# Shaping a minibinder for a Burkholderiales cysteine-rich repeat protein

The surface this binder covers is a mostly helical patch on a cysteine-rich repeat protein from Burkholderiales. It mixes tyrosines with many arginines and lysines and a couple of aspartates. The binder is an 81-residue miniprotein with three helices.

Target sequence: MTIGNRARGSLLVPLCMVVTAWMGDAMAGTSECYAIKDADKRAYCLAQVKRDYGYCYRIKDGDNRNQCLAEIKGSRDRCYAIKDQDRRKACLARAISR

Starting binder: SERERLLAELNENERRMLRIIDRVQARLGPGVSNIGEAIEALASGTMPGASPENIRDARTWARLERQLDALAARLKALMQA

Computed backbone of the complex, before any changes:
């Protein structure tokens, strides 16, 4: 029996990878979305967290709603309904790059 | 302009969809965790115990979704022309 269980400083890297992968998959809870007072921001939060484009339709601002639908439903053509030109171009660029 | 007319029609149909989602969620109650999945199950007839009103609203939702996709495609074609 060797006590050659290395002081093991060199083993830190593998453990960090495993922990990071799990924390990267942790979902923000829907309860955090319900704490948002602004109804449009709350609906966008719920659409993102649940990946449920139905919540996009609760957004009253048309440009924000169409951005939500393009992102969450994957309907890139909805970017063309965004009135603000800079936001529309950003929406289209994001959809292409995926 | 044609673009303005398409945007107005799109917005009108989206207002109808907002009213549908509010009615359906009110009838289903606060326990619904995913409203999009619920509407799809209602429209397809796979939700047990679904009310006729919710089924009708979900099918209207599905028709409006197709109309909105077509309007968005027309906006794309107009802006690329």
């Amino acid at each position: 029996m060797t006590i050659g269980n290395r002081a093991r400083g060199s083993l830190l890297v593998p453990l960090c990878m495993v922990v990071t992968a799990w924390m990267g998959d942790a979902m923000a809870g829907t309860s955090e979305c319900y704490a948002i007072k602004d109804a449009d921001k709350r609906a966008y939060c719920l659409a993102q967290v649940k990946r449920d484009y139905g919540y996009c339709y609760r957004i009253k601002d048309g440009d924000n709603r169409n951005q939500c639908l393009a992102e969450i439903k994957g309907s890139r053509d909805r970017c063309y309904a965004i009135k603000d030109q800079d936001r529309r171009k950003a929406c289209l660029a994001r959809a292409i790059s995926r | 302009s044609e673009r303005e007319r398409l945007l107005a029609e799109l917005n009108e149909n989206e207002r109808r969809m907002l009213r549908i989602i509010d009615r359906v969620q009110a009838r289903l109650g606060p326990g619904v965790s995913n409203i999009g999945e619920a509407i799809e199950a209602l429209a397809s007839g796979t939700m047990p115990g679904a009310s006729p009103e919710n089924i009708r609203d979900a099918r209207t939702w599905a028709r409006l979704e197709r109309q909105l996709d077509a309007l968005a495609a027309r906006l794309k074609a107009l802006m690329q022309a």

Every structure and binding outcome here comes from computation, and none has been measured.

## The first and third helices

Problem: Binder Leu7, in the first helix, rests against target Ala81 and Lys83. How does swapping Leu7 to Lys alter the interaction?

Solution: The predicted interaction is diminished, and the starting design remains the current lead. The mutant cannot be placed reliably, so its contacts are unknown. A positive charge may be unwelcome beside target Lys83.

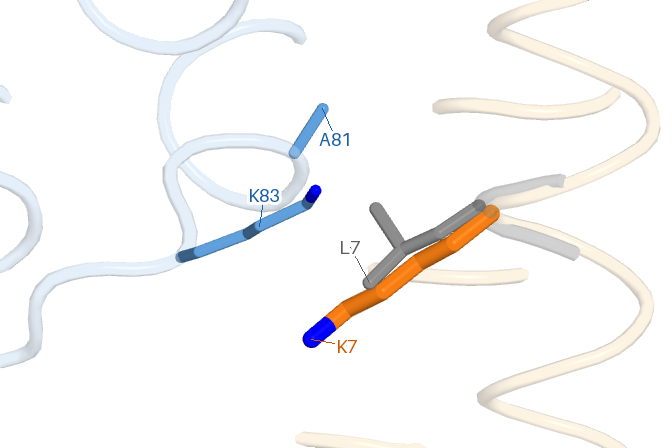
Leu7 to Lys, overlaid on the earlier design's pose, with the old side chain gray, the new one orange and target Ala81 and Lys83 blue. In every panel, a dashed line is a polar contact in that particular model; the text follows the consensus of the predictions, so the two can differ.

Problem: Binder Trp61, in the third helix, lies against target Tyr53 and Tyr57. Is Trp61 to Phe worth making?

Solution: Probably, yes. A gain in binding is predicted, and this mutant becomes the current lead. Phenylalanine keeps only target Tyr57, while other contacts shift: binder Leu10 meets target Ala81, and binder Leu18 meets target Tyr57. The smaller ring may let the helices settle more comfortably.

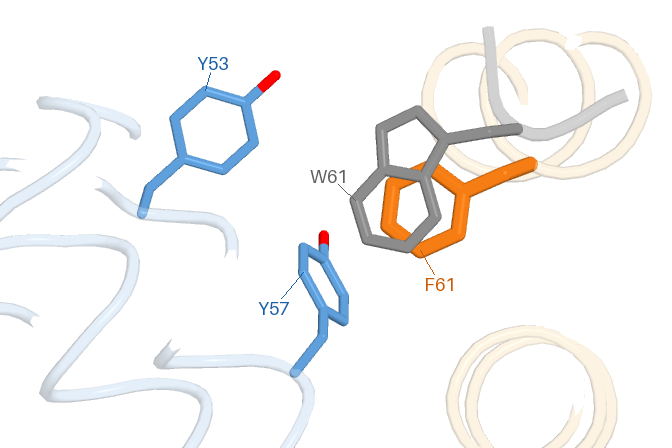
Trp61 to Phe, with target Tyr53 and Tyr57.

Problem: In the current lead, Leu18 of the first helix touches target Tyr57, Lys60 and Arg65. With Leu18 to Gln, is binding tightened or loosened?

Solution: Loosened, by the look of the prediction. Glutamine hydrogen bonds to the target backbone at Tyr57 and Ile59, but these bonds probably do not repay the loss of nonpolar packing and the cost of taking an amide out of water.

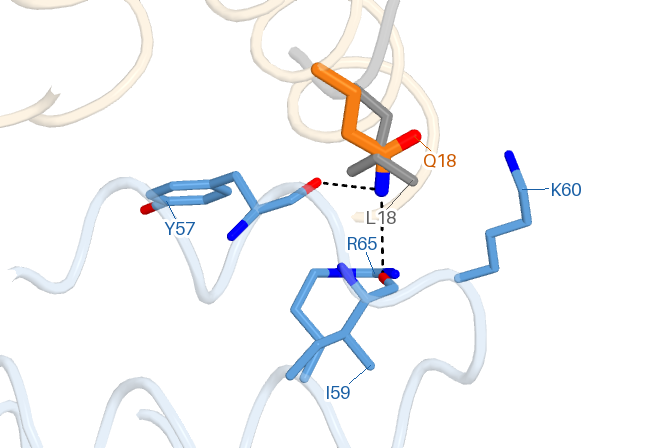
Leu18 to Gln, with target Tyr57, Ile59, Lys60 and Arg65.

## Around target Tyr53

Problem: Binder Glu40, in the second helix, hydrogen bonds to target Tyr53. How should the Glu40 to Ile mutant rank against the current lead?

Solution: Below it in predicted binding. Isoleucine only grazes the tyrosine, and its side chain cannot accept a hydrogen bond. That may explain the drop, along with packing lost at binder Leu10, Leu18 and Ile35.

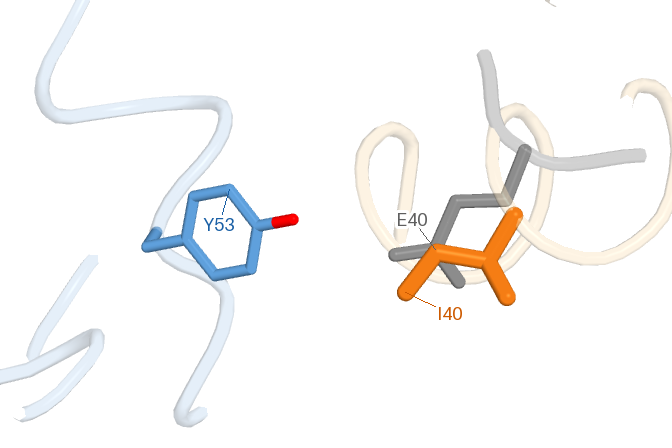
Glu40 to Ile, with target Tyr53.

Problem: Binder Glu65, in the third helix, leans on and hydrogen bonds to target Tyr53, and forms a salt bridge with target Lys73. What does Glu65 to Asp do to the interaction?

Solution: It leaves the modelled interaction about the same, so the swap is not kept. Aspartate holds the salt bridge and hydrogen bonds to target Tyr53 and Tyr57, suggesting that a shorter side chain still finds partners here.

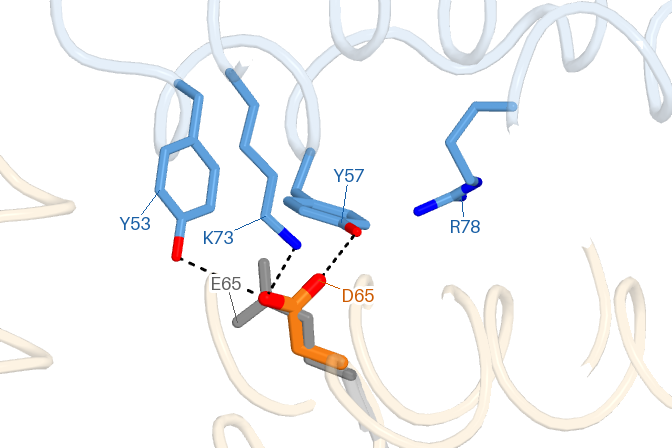
Glu65 to Asp, with target Tyr53, Tyr57, Lys73 and Arg78.

## Nonpolar contacts at target Ala81 and Gly54

Problem: Binder Leu75, in the third helix, sits against target Tyr80 and Ala81. Would Leu75 to Met be worthwhile?

Solution: Probably not; binding is predicted to fall. Methionine touches the same two residues, so its contacts do not explain the result. Its more flexible chain may cost more to hold still.

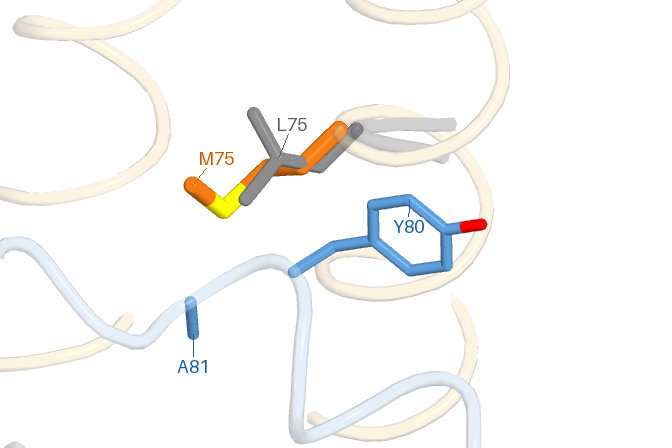
Leu75 to Met, with target Tyr80 and Ala81.

Problem: Binder Ile35 opens the second helix, covering target Gly54 and Tyr55 while its backbone hydrogen bonds to target Asp52. Does Ile35 to Val tighten or loosen binding?

Solution: It loosens predicted binding greatly. Valine merely brushes target Asp52 and Arg58, and the backbone bond is gone, as is one from binder Ser33 to target Lys50. Isoleucine's extra carbon seems to help seat this whole stretch.

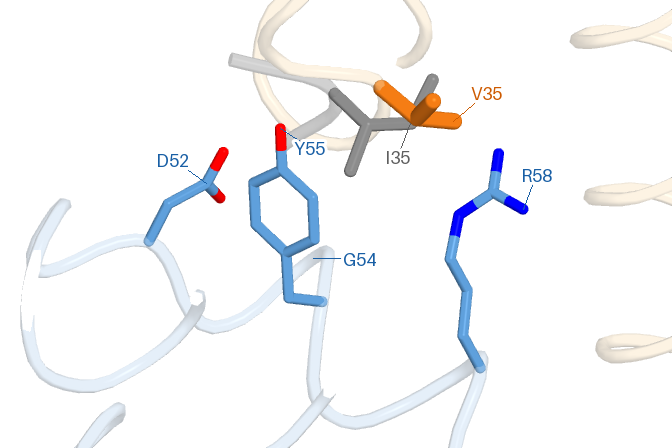
Ile35 to Val, with target Asp52, Gly54, Tyr55 and Arg58.

## Along the third helix

Problem: Binder Gln80, near the chain's end, hydrogen bonds to target Tyr80. Where does the Gln80 to His mutant rank?

Solution: About level with the current lead in computed binding, and it is not carried forward. Histidine lies against the tyrosine instead, apparently trading a hydrogen bond for packing of similar value.

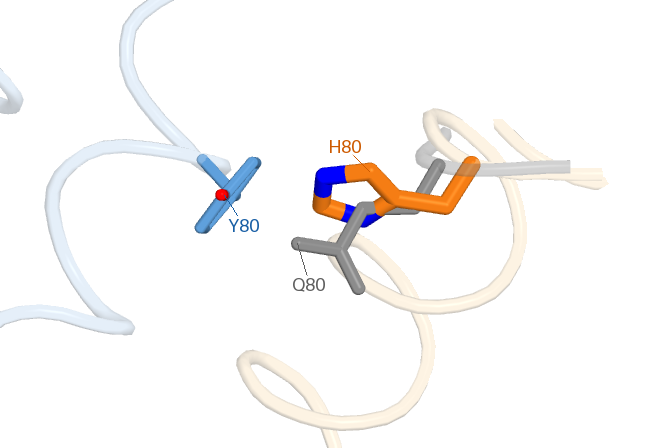
Gln80 to His, with target Tyr80.

Problem: Binder Glu65 contacts target Tyr53 and pairs its charge with target Lys73. How does Glu65 to Gln affect the interaction?

Solution: The predicted interaction is essentially unaltered, and glutamate stays. Glutamine gives up the salt bridge, but still touches target Lys73 and hydrogen bonds to target Tyr57. Together with the aspartate mutant, this suggests that neither exact length nor charge is essential here.

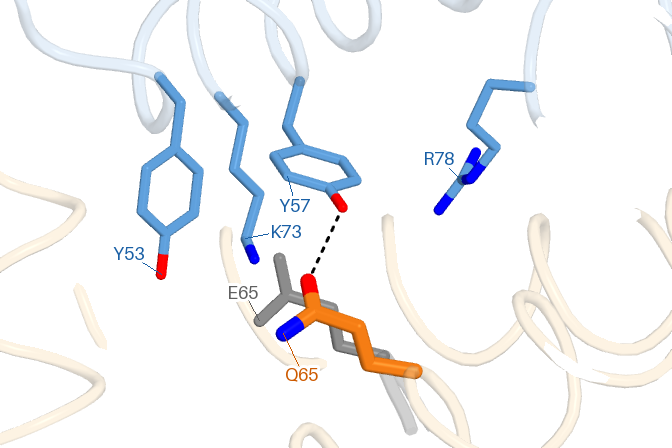
Glu65 to Gln, with target Tyr53, Tyr57, Lys73 and Arg78.

Problem: Binder Ala72 nestles against target Asp77 and Arg78. Is there anything to gain from Ala72 to Asp?

Solution: Probably not; binding is predicted to fall steeply. Aspartate keeps both contacts and adds a salt bridge to target Arg78. Crowding a charge in beside target Asp77 likely costs more than that bridge returns.

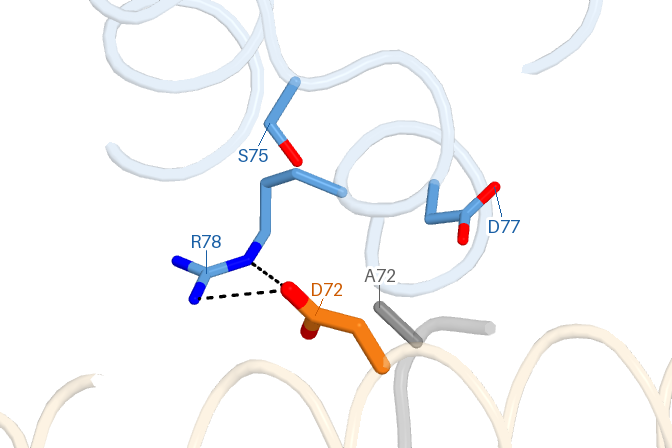
Ala72 to Asp, with target Ser75, Asp77 and Arg78.

Problem: Binder Lys76 forms a salt bridge with target Asp77 and lies along target Tyr80, near the like charge of target Arg76. With Lys76 to Tyr, is binding tighter or looser?

Solution: Far looser, according to the prediction. No dependable arrangement of the complex emerges, so the cause is uncertain. Losing the salt bridge and having to fit a bulky ring could both contribute.

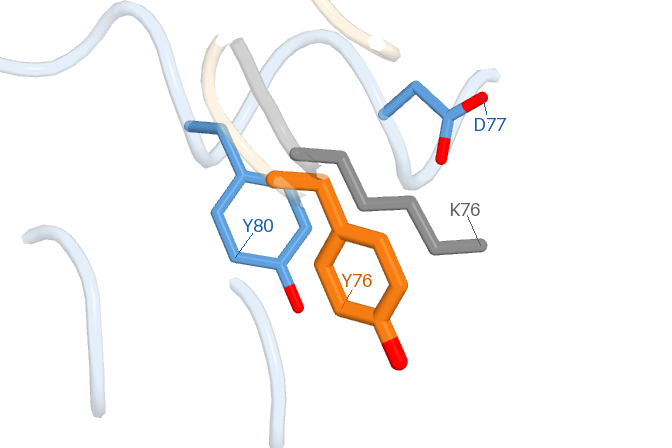
Lys76 to Tyr, with target Asp77 and Tyr80.

## The two ends of the interface

Problem: Binder Ser33, in the loop before the second helix, hydrogen bonds through its backbone to target Lys50 and Tyr55. How does Ser33 to Phe compare with the current lead?

Solution: It ranks lower in modelled binding. Of the two bonds, only that to target Tyr55 survives, and binder Ile21 loses touch with target Gly54 and Tyr57. The large ring may shift the loop and its neighbours.

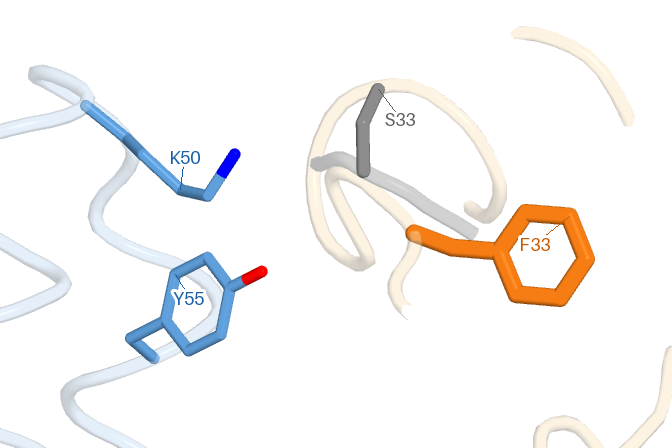
Ser33 to Phe, with target Lys50 and Tyr55.

Problem: Binder Met79, late in the third helix, touches target Tyr80 and Arg88. How does Met79 to Asp change the interaction?

Solution: The predicted interaction is enhanced, and this mutant, which retains Phe61, becomes the current lead. Aspartate still meets target Tyr80 and forms a salt bridge with target Arg88, while binder Arg3 gains hydrogen bonds to the target backbone at Tyr80 and Ile82. An acid plausibly suits this positively charged corner.

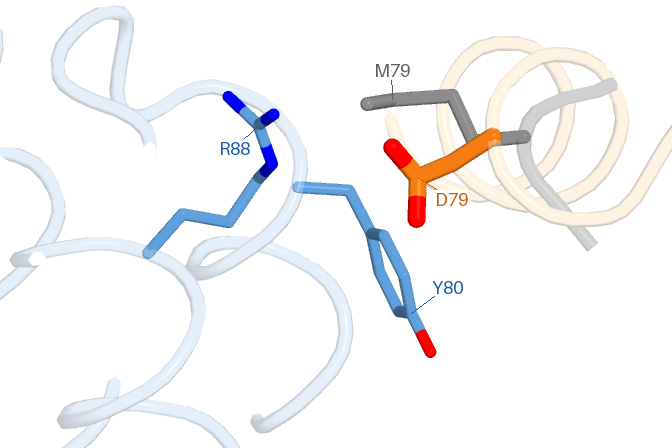
Met79 to Asp, with target Tyr80 and Arg88.

Problem: In the current lead, binder Leu7 contacts target Ala81 and Lys83. Is Leu7 to Phe worth it?

Solution: Probably not; weaker binding is expected. The ring keeps both contacts and reaches target Ile82, but binder Arg3 loses its two bonds to the target backbone. With lysine also disfavored, this spot seems to prefer a nonpolar side chain of moderate size.

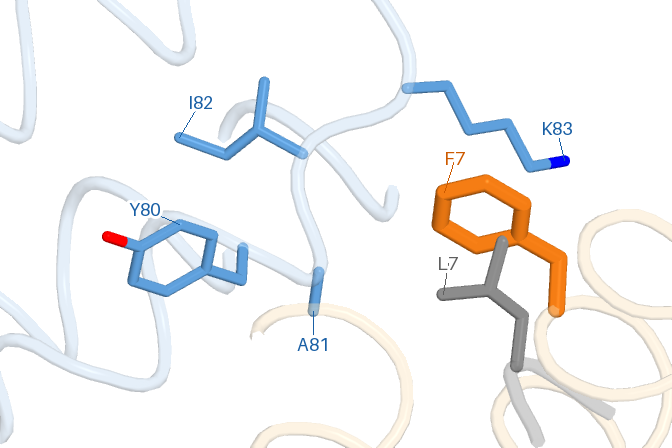
Leu7 to Phe, with target Tyr80, Ala81, Ile82 and Lys83.

## The target's central arginines and Asp52 loop

Problem: Binder Glu14, in the first helix, presses on target Tyr57 and Arg65 and forms salt bridges with target Arg65 and Arg78. Is binding tightened or loosened by Glu14 to Asp?

Solution: Tightened, going by the prediction, and the swap joins the current lead. Aspartate has the same partners, so the contacts offer no clear explanation. A shorter acid may sacrifice less freedom in making the same bridges.

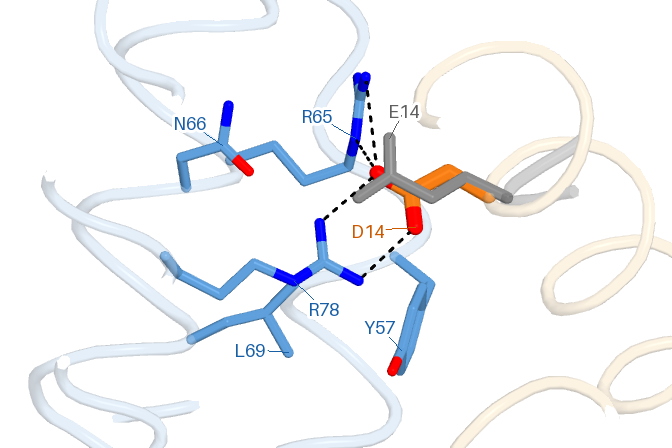
Glu14 to Asp, with target Tyr57, Arg65, Asn66, Leu69 and Arg78.

Problem: Binder Gly36, in the second helix, makes a backbone hydrogen bond to target Asp52. Where should Gly36 to Asn be ranked?

Solution: Roughly level with the current lead in predicted binding, so glycine stays. Asparagine keeps that bond, touches target Asp52 and Tyr53, and bonds to the target backbone at Tyr53 and Gly54. Contacts lost by binder Asn34 and Glu40 may cancel these gains.

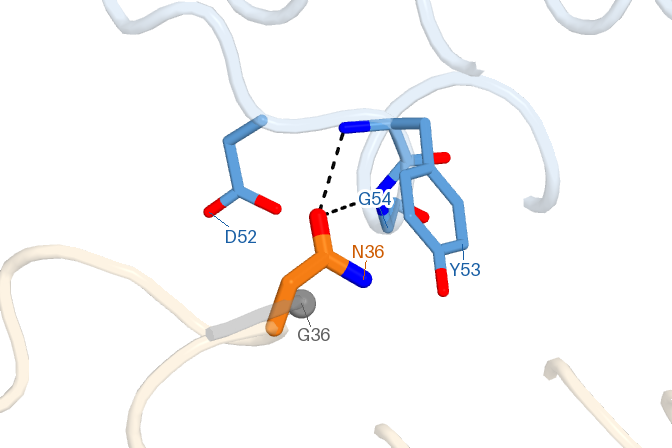
Gly36 to Asn, with target Asp52, Tyr53 and Gly54.

## The whole interface

The best design combines Trp61 to Phe, Met79 to Asp and Glu14 to Asp. It is predicted to bind far better than the start, with a confidently modelled interface.

Final binder: SERERLLAELNENDRRMLRIIDRVQARLGPGVSNIGEAIEALASGTMPGASPENIRDARTFARLERQLDALAARLKALDQA

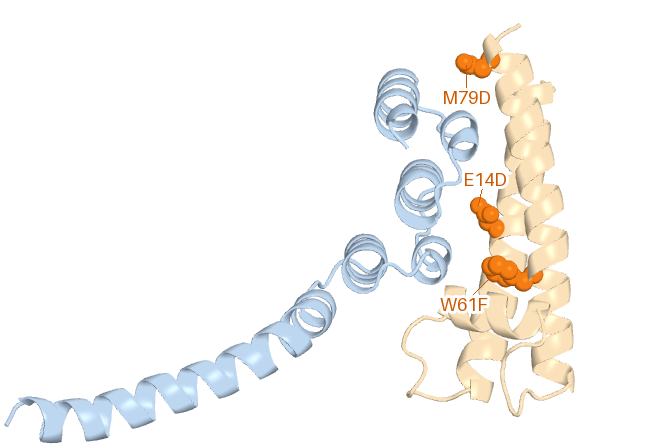
The final complex, with the target pale blue, the binder pale orange and side chains that differ from the start as orange spheres.

The predictions favor closely fitted nonpolar side chains on the binder: Ile35 over target Gly54, Leu18 and Phe61 at target Tyr57, Leu7 and Leu75 around target Ala81, and a small Ala72 beside target Asp77. They also favor well-placed polar partners, with binder Asp14 meeting target Arg65 and Arg78, binder Asp79 meeting target Arg88, binder Lys76 meeting target Asp77, and binder Glu40 meeting target Tyr53. Binder positions 36, 65 and 80 tolerate the polar alternatives tried.

The binder swaps most strongly disfavored are shortening Ile35, putting an acid at 72 and replacing Lys76 with tyrosine. The predictions also argue against a ring at 7 or 33, a polar group at 7 or 18, isoleucine at 40 and methionine at 75. Although this surface is rich in positive charge, an added acid is favored only where its surroundings suit it too.